The target is a toxin from Syntrophomonadaceae: MADGEVRPRSEVISYLQDIHAKLMLDKINNLIIWPRADRKNERCMEELGLRHNDVADILQSLDEKHYHETVPDFDFPGERLWVFLYQYYEHVLYIKIKLRARVICVSFHGNEYED

The starting antibody Fv, with its heavy (HC) and light (LC) chains each numbered sequentially, is: VH: QVQLPESGPRLVKPSETLSLTCSVSGESVSNPFFIWTWIRQHPGKGLEWIGNIDHARSTLYSPSLKTRLTISIDTSKNQFYLRLNSATAADTAVYYCARKSSPGSPEDLSHLAMAVWGQGTTVTVSS VL: DIVMTQSPLSLPVTPGEPASISCRSSQSLVGVDDLTYLDWYLQKPGQSPQLLIYLVSNRASGVPDRFSGSGSGTYFTLKISRVEAEDVGVYYCMQDVDGNYTFGQGTKVEIK

A model of the two together, with the target as the first chain:
């Protein structure tokens, strides 16, 4: 199902402000990098030499210019996932996040890889 | 509550395929917070991890087994499966399925460990 | 592969005595999240393994406080402050830092 949509710029800015606020309070405990069975997120981090707090710093640096689309979270009906594309040296990172009590990073990998 | 009984043939002939089923009850294999795991125990060698699968069918296989190994999931039957081709006597073991999840809270993804285990099933590979 | 080496492999104890099991890894167990991915499992006679300790020192639910874990880098220890008869079985350390999960050989704790 190819049903991503682009949300208004003001909504994206507001959402990022909420993300940044959570991470400013505690980037260690307020960020969860989703542990997939194939370890795709962790493998990307290992390949790029990135640790947990580096991912938090990247999320803090996101602005509306990195925003790509918002998609439904099929695992949790009614929730949405917000997709950003981030240039990291020679890589374009596909970043998919949502906000619960913590920032949940569902996808963190090269844009050329299947999610 | 949550139970993970393993089932399948107890005797497998060399060169044939070892096939096992983990039947999950008390929760859904579609739950995105959990990773489903196969582990085996050889006589005299202890525990050996085989591989993982999640609700999205994302897999990770032990490097020593991956050329012979397929792990799959059937969400409609609430089961996941182990298929190990070209069995040899070295595959004789007790096979366990397990749920990898947070020991503190099932919906907390911070620290996953094999918190729930099946009872185990013995498979012998012999002529 | 990360090799996990336990010592001792056999540990006869008298109830009421302390017990200590060591586990060494061939490389660091620190993940990209700066946590150390060392777990301990107990397999009691005739039973499936059960989780005792996760992330070096955290007791799983229902595990008595006589069990404690410690360590860092590549050397880790499980301690039982006063062994009880129900503590007999085989103890395994395990790492899951790099996606190729490996166990120690096991330490058999038994009443002498």
């Amino acid at each position: 199902m190819a049903d991503g949509e682009v949300r208004p710029r003001s909504e994206v800015i507001s959402y990022l402000q909420d993300i940044h606020a959570k991470l400013m309070l505690d980037k260690i405990n307020n960020l969860i990098i989703w542990p997939r069975a194939d370890r795709k997120n962790e493998r990307c981090m290992e390949e790029l030499g990135l640790r947990h707090n580096d991912v938090a710093d990247i999320l803090q640096s996101l602005d509306e210019k990195h925003y790509h689309e918002t998609v439904p979270d099929f695992d949790f009906p009614g929730e949405r996932l917000w997709v950003f594309l981030y240039q990291y040296y020679e890589h374009v990172l596909y970043i998919k996040i949502k906000l619960r009590a913590r920032v949940i990073c569902v996808s963190f990998h090269g844009n050329e890889y299947e999610d | 509550q949550v139970q993970l009984p393993e089932s399948g043939p107890r005797l497998v002939k060399p060169s044939e395929t070892l096939s096992l089923t983990c039947s999950v009850s008390g929760e859904s294999v579609s739950n995105p917070f959990f990773i489903w795991t196969w582990i085996r125990q050889h006589p005299g060698k202890g525990l050996e991890w085989i591989g993982n699968i999640d609700h999205a069918r994302s897999t990770l296989y032990s490097p020593s087994l991956k050329t012979r190994l397929t792990i799959s999931i059937d969400t409609s039957k609430n089961q996941f499966y182990l298929r190990l081709n070209s069995a040899t006597a070295a595959d004789t073991a007790v096979y366990y399925c397990a749920r990898k999840s947070s020991p503190g809270s099932p919906e907390d993804l911070s620290h996953l460990a094999m918190a729930v285990w099946g009872q185990g099933t013995t498979v012998t590979v012999s002529s | 592969d990360i090799v996990m080496t336990q010592s001792p492999l056999s540990l006869p104890v008298t109830p009421g005595e302390p017990a200590s099991i060591s586990c060494r890894s061939s490389q660091s167990l620190v993940g990209v999240d700066d946590l150390t991915y060392l777990d301990w499992y107990l397999q009691k006679p005739g039973q499936s393994p059960q989780l005792l300790i996760y992330l070096v020192s955290n007791r799983a639910s229902g595990v008595p406080d006589r069990f404690s874990g410690s360590g860092s880098g590549t050397y880790f220890t499980l301690k039982i402050s006063r062994v009880e008869a129900e503590d007999v079985g085989v103890y395994y350390c395990m790492q899951d830092v790099d996606g190729n999960y490996t166990f120690g050989q096991g330490t058999k704790v038994e009443i002498k």

Every structure and binding outcome here is a prediction, with no experimental measurement behind it.

The first design combines HC p.Ser58Asp, LC p.Asp33Glu and LC p.Asp96Lys. HC Ser58 hydrogen-bonds to the backbone and side chain of target Asp38, LC Asp33 rests against target His52, and LC Asp96 has no steady partner on the toxin. This variant is predicted to bind far worse than the start, which remains the working design. It finds no reliable binding position. A carboxylate beside target Asp38 could be repelled, but the swaps cannot be judged separately.

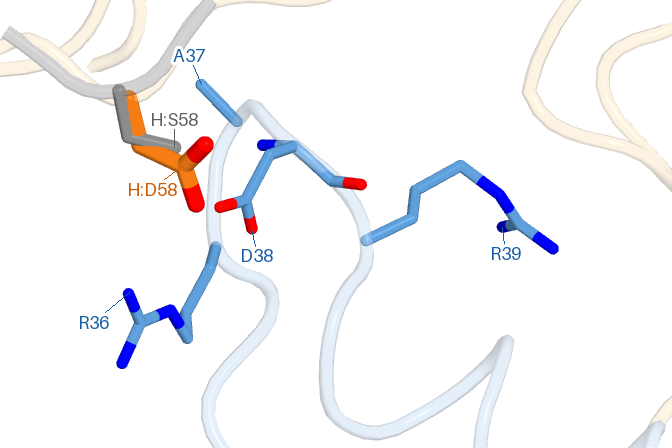
HC p.Ser58Asp is overlaid on the earlier pose near target Arg36, Ala37, Asp38 and Arg39, with the old side chain gray, the new one orange and the target blue. In every panel, a dashed line is a polar contact in that particular model; the description keeps to bonds found in a majority of the models.

Next, HC p.Phe33Val replaces a CDR-H1 ring lying against target Trp34 and Phe76. In the prediction, it underperforms the working design. Valine keeps Phe76 but loses Trp34, while HC Leu109 leaves target Ile32 and Pro35 and HC Ser58 loses its bond to the target backbone. The ring's reach probably helps seat the neighboring loops.

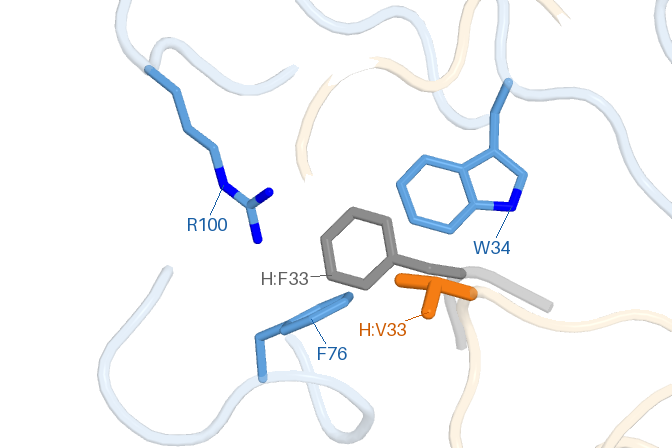
HC p.Phe33Val is shown with target Trp34, Phe76 and Arg100.

LC p.Gly31Gln adds a side chain where the CDR-L1 backbone hydrogen-bonds to target Arg51. Computed affinity drops sharply relative to the working design, and the complex is no longer well defined. The loop may need glycine's small size or backbone freedom.

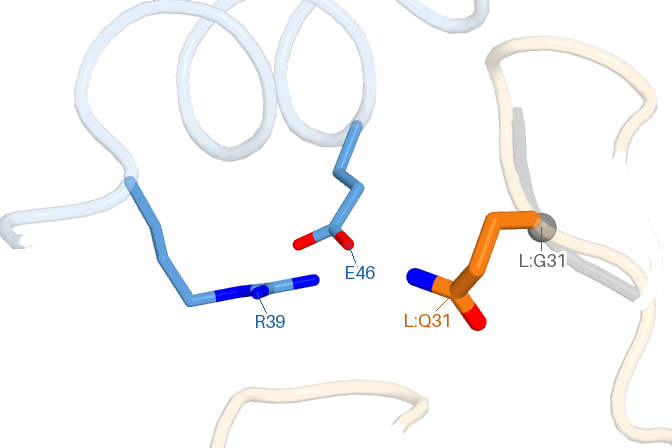
LC p.Gly31Gln appears with target Arg39 and Glu46.

HC p.Ile35Gly removes the CDR-H1 side chain that touches target Ala37. Here the modelled binding is much worse, with no dependable placement on the toxin. Glycine likely leaves a hollow and loosens the loop.

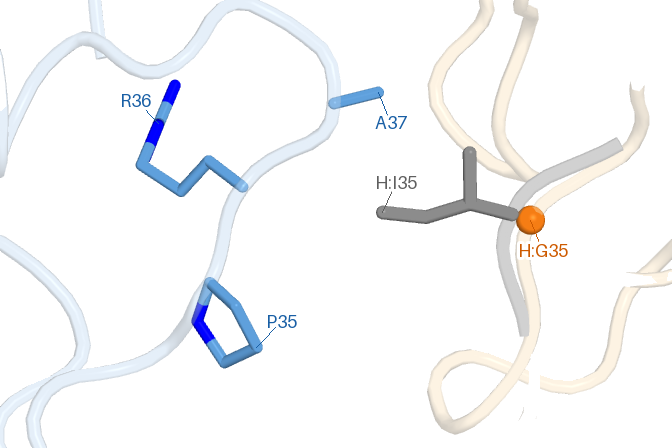
HC p.Ile35Gly is drawn beside target Pro35, Arg36 and Ala37.

HC p.Asn52Asp comes paired with LC p.Asp33Tyr. The CDR-H2 asparagine only grazes target Ala37, and the CDR-L1 aspartate meets target His52. The pair is predicted to underperform the working design by a wide margin. No trustworthy contacts emerge, so a partly buried charge and an oversized ring both remain possible causes.

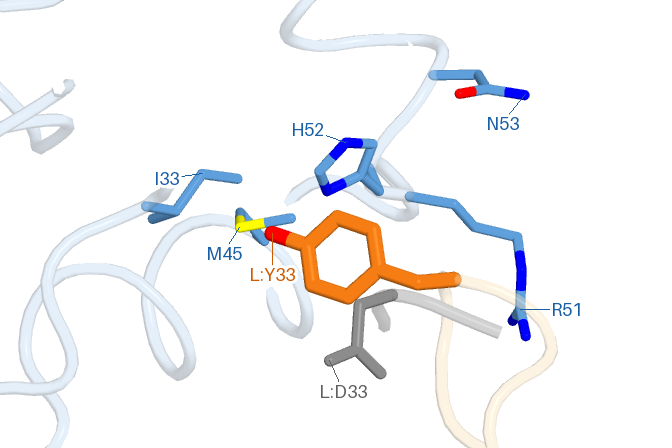
LC p.Asp33Tyr is superposed on the earlier pose near target Ile33, Met45, Arg51, His52 and Asn53.

The next design makes HC p.Ile35Val, opposite target Ala37, and LC p.Asp33His, opposite target His52. Expected affinity falls below that of the working design. Valine still reaches Ala37, while histidine trades His52 for target Ile33 and a hydrogen bond to target Glu42. Meanwhile HC Pro32 leaves target Trp34, and HC Asp54 and Ser58 lose their bonds to the target backbone. Those losses seem to outweigh the gain, whichever swap causes them.

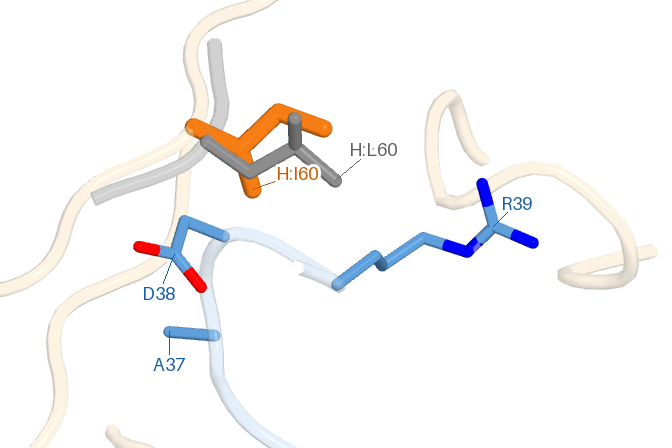
HC p.Leu60Ile is shown with target Ala37, Asp38 and Arg39.

The order of these designs needs one correction: just before that pair comes HC p.Leu60Ile, which moves the branch point of a CDR-H2 side chain lying along target Arg39. Its computed affinity is far below that of the working design, and the binding position becomes uncertain. Branching next to the backbone may spoil a close fit, though no contacts confirm it.

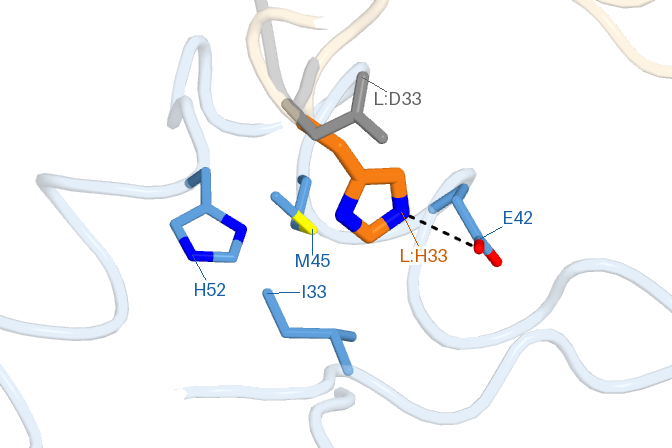
LC p.Asp33His is shown with target Ile33, Glu42, Met45 and His52.

HC p.Pro32Asp, p.Ser58Asn and p.Leu109Lys arrive together. The proline touches target Trp34, Asp75 and Phe76, the serine bonds to target Asp38, and the CDR-H3 leucine covers target Ile32, Trp34 and Pro35. As modelled, this binder badly underperforms the working design and settles into no clear orientation. Putting charges against a largely hydrophobic patch is a plausible cause, although no swap is isolated.

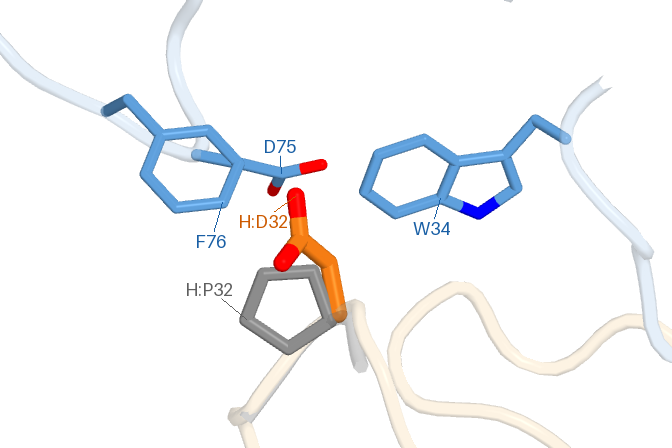
HC p.Pro32Asp is overlaid on the earlier pose with target Trp34, Asp75 and Phe76.

HC p.Pro32Ala alone changes the residue facing target Trp34, Asp75 and Phe76. Predicted affinity decreases relative to the working design. Alanine keeps those partners, yet HC Ser58 loses its hydrogen bonds to target Asp38. Proline's rigidity may therefore help position the heavy chain beyond its own loop.

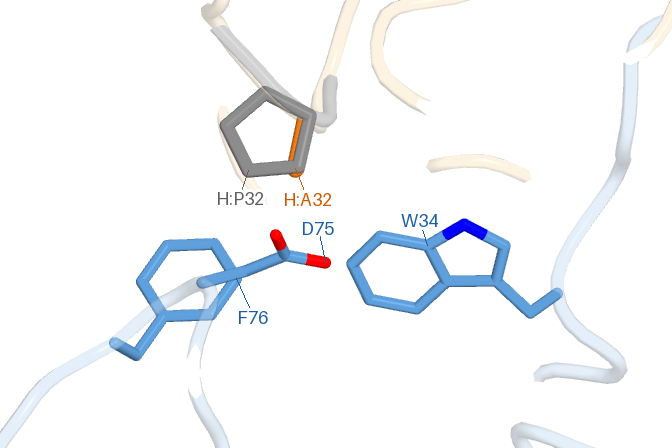
HC p.Pro32Ala appears against target Trp34, Asp75 and Phe76.

Now come LC p.Val32Thr and p.Gly99Asp. The valine touches target Glu42, Met45 and Glu46 and bonds backbone to backbone with target His52, while the CDR-L3 glycine just brushes target Arg39. This variant is predicted to bind better and becomes the working design. Threonine retains Met45 and the backbone bond, and aspartate forms salt bridges with target Arg39 and Arg43, though HC Ser58 loses its bond to the target Asp38 side chain. Charge pairing is an attractive explanation, but threonine's share is unknown.

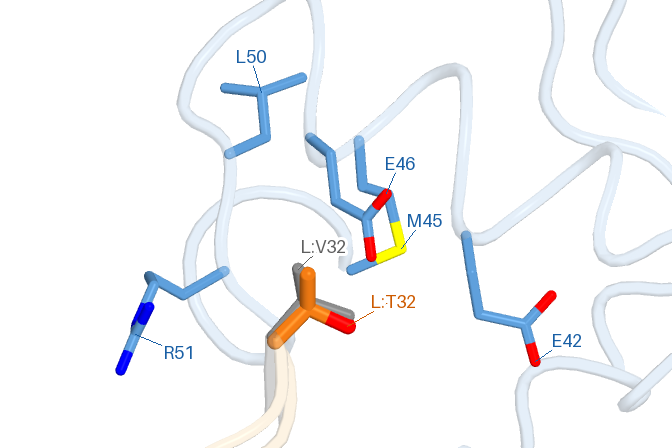
LC p.Val32Thr is drawn with target Glu42, Met45, Glu46, Leu50 and Arg51.

LC p.Asp99Glu lengthens the acid that bridges to target Arg39 and Arg43. In the calculation, it falls far short of the working design. Glutamate keeps the salt bridges and also lies against Arg39, so the contacts do not explain the loss.

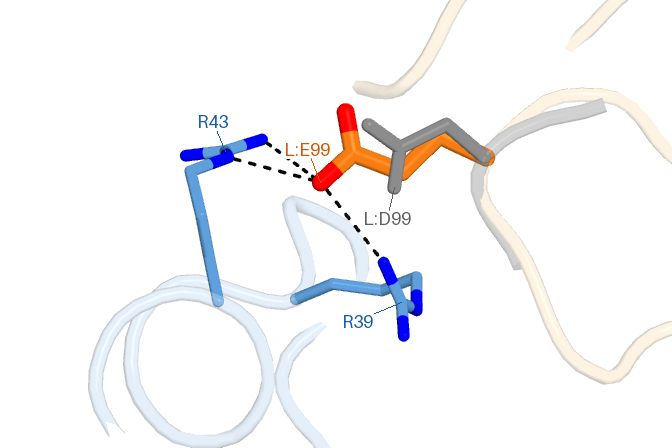
LC p.Asp99Glu is shown with target Arg39 and Arg43.

Another design combines HC p.Phe33Met, HC p.His55Thr and LC p.Thr32Lys. The phenylalanine meets target Trp34 and Phe76, the histidine hydrogen-bonds to target Asp75, and the threonine engages target Met45 and His52. Modelled affinity is greatly reduced from that of the working design, and no convincing complex forms. Lost aromatic packing, a lost hydrogen bond or a crowded lysine could each contribute.

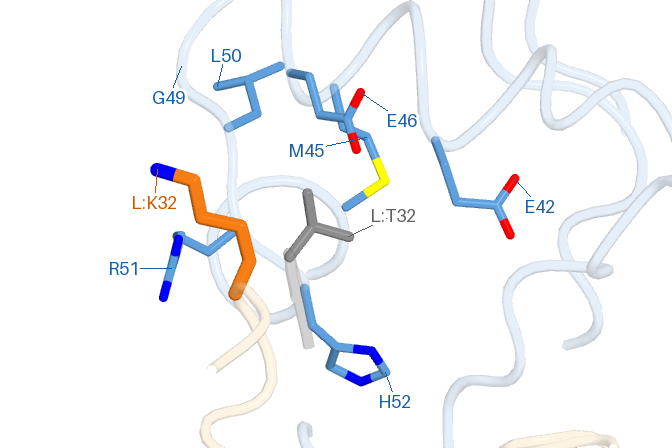
LC p.Thr32Lys is superposed on the earlier pose near target Glu42, Met45, Glu46, Arg51 and His52.

In CDR-H2, HC p.Ser58His and p.Leu60Asp replace the serine bonded to the backbone of target Asp38 and the leucine alongside target Arg39. The variant is expected to bind far worse, and its placement is unresolved. An acid near arginine sounds reasonable, but leucine may be using the arginine's hydrocarbon stem, and histidine may be too bulky for its site.

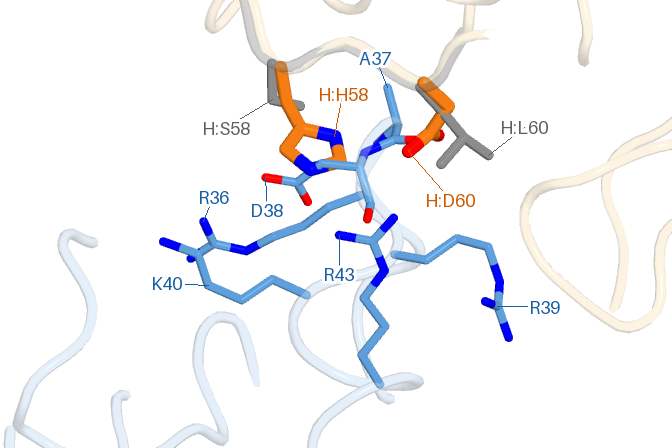
HC p.Ser58His and p.Leu60Asp are overlaid on the earlier pose beside target Arg36 through Lys40 and Arg43.

LC p.Tyr37Asn replaces a CDR-L1 ring that has no consistent contact with the toxin. The binder is predicted to outperform the working design, and the swap is carried forward. Asparagine makes no steady contact either, but HC Glu107 gains a salt bridge with target Arg100. The effect looks indirect, perhaps because removing the ring lets CDR-H3 settle differently.

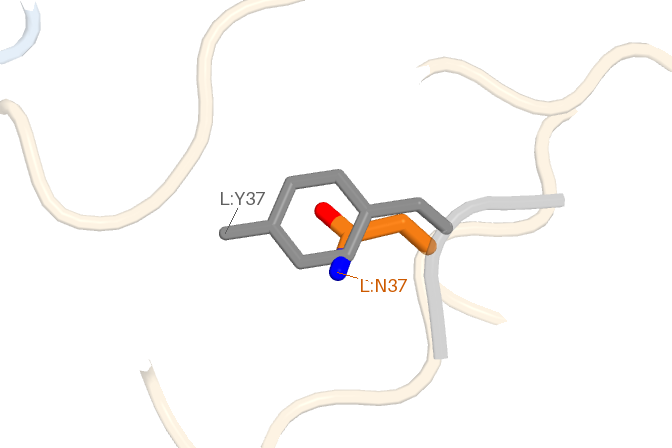
LC p.Tyr37Asn is shown with no target residue near enough to draw.

On this background, LC p.Asp99Glu again alters the partner of target Arg39 and Arg43. Computed affinity roughly matches that of the working design, so aspartate stays. Glutamate holds the salt bridges and leans on Arg39, but also approaches the like charge of target Glu46. Given the earlier large loss, the cost of its extra length apparently depends on the surrounding loops.

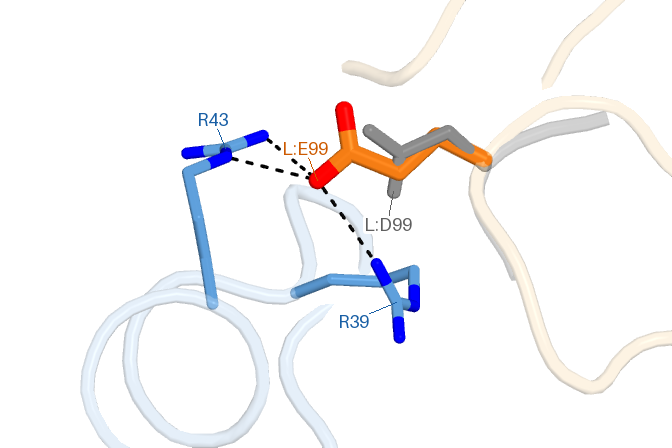
LC p.Asp99Glu is drawn beside target Arg39 and Arg43.

HC p.Ser58Gly, HC p.Glu107Trp and LC p.Asp33Asn are then made together. The serine bonds to the backbone of target Asp38, the glutamate pairs with target Arg100, and the aspartate now only skims target His52. This variant is modelled to bind better and becomes the working design. Tryptophan spreads across target Ile32, Trp34, Arg100 and Ile104, glycine lightly meets target Ala37 and Asp38, and asparagine has no stable partner. Burying more hydrophobic surface plausibly repays the lost polar bonds, but the credit belongs to the set.

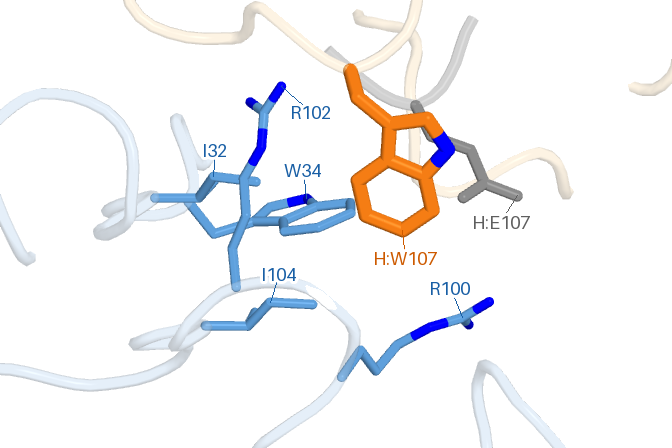
HC p.Glu107Trp appears with target Ile32, Trp34, Arg100, Arg102 and Ile104.

HC p.Asp54Ala is combined with LC p.Asp98Ser and p.Asp99Glu. HC Asp54 hydrogen-bonds to the backbone of target Ala37, LC Asp98 grazes target Arg39, and LC Asp99 bridges target Arg39 and Arg43 close to Glu46. The prediction puts this binder far behind the working design, without a reliable binding position. Alanine cannot make that side-chain hydrogen bond, and less negative charge faces the arginines, so either effect could matter.

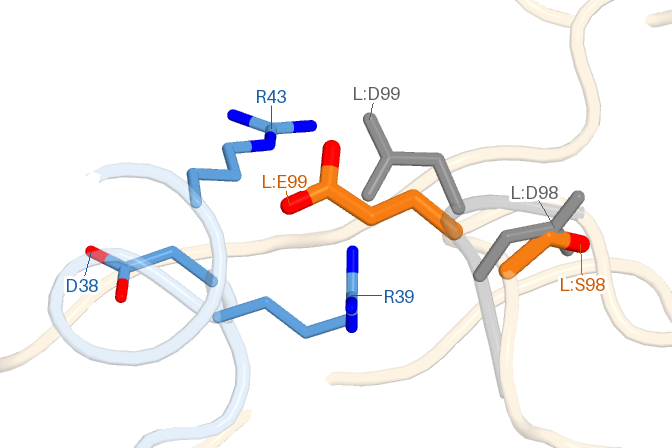
LC p.Asp99Glu and p.Asp98Ser are overlaid on the earlier pose near target Asp38, Arg39 and Arg43.

The best design overall carries HC p.Ser58Gly and p.Glu107Trp with LC p.Val32Thr, p.Asp33Asn, p.Tyr37Asn and p.Gly99Asp. It is predicted to bind far better than the start, through a confidently modelled interface.

Its sequence is: VH: QVQLPESGPRLVKPSETLSLTCSVSGESVSNPFFIWTWIRQHPGKGLEWIGNIDHARGTLYSPSLKTRLTISIDTSKNQFYLRLNSATAADTAVYYCARKSSPGSPWDLSHLAMAVWGQGTTVTVSS VL: DIVMTQSPLSLPVTPGEPASISCRSSQSLVGTNDLTNLDWYLQKPGQSPQLLIYLVSNRASGVPDRFSGSGSGTYFTLKISRVEAEDVGVYYCMQDVDDNYTFGQGTKVEIK

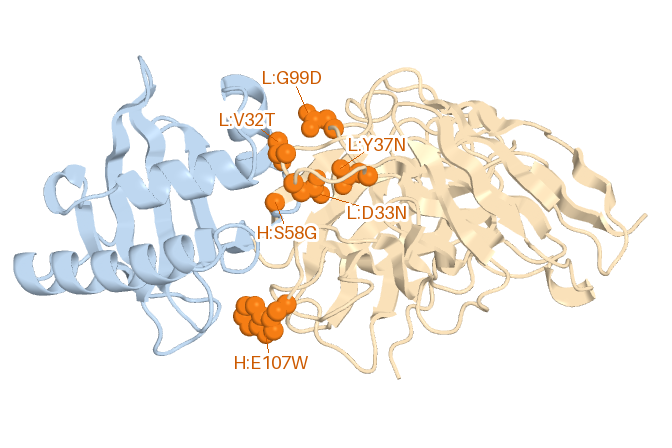
The whole final complex shows the target in pale blue, the binder in pale orange and the side chains that differ from the start as orange spheres.

For this toxin, the predictions favor hydrophobic cover around target Trp34 and its neighbors Ile32, Pro35, Phe76 and Ile104. That means a rigid HC Pro32, aromatic rings at HC Phe33 and Trp107, and aliphatic HC Leu109 and Leu112, with HC His55 hydrogen-bonding to target Asp75 at the edge. Along target Ala37 to Arg39, they favor the shapes of HC Ile35 and Leu60, a hydrogen-bond acceptor at HC Asp54 and the backbone bond from LC Val97.

On the light chain, they favor acids facing arginines: LC Asp99 for target Arg39 and Arg43, and LC Asp34 for target Arg51. Compact residues suit LC Gly31 and Thr32, the latter bonding to the backbone of target His52, and asparagine is preferred to tyrosine at LC position 37. They argue against shrinking the hydrophobic contacts, rebranching HC Leu60 or lengthening LC Asp99, which is neutral at best. Charges aimed at the Trp34 patch and larger residues at HC position 58 also look unfavorable, though that evidence comes only from combined swaps.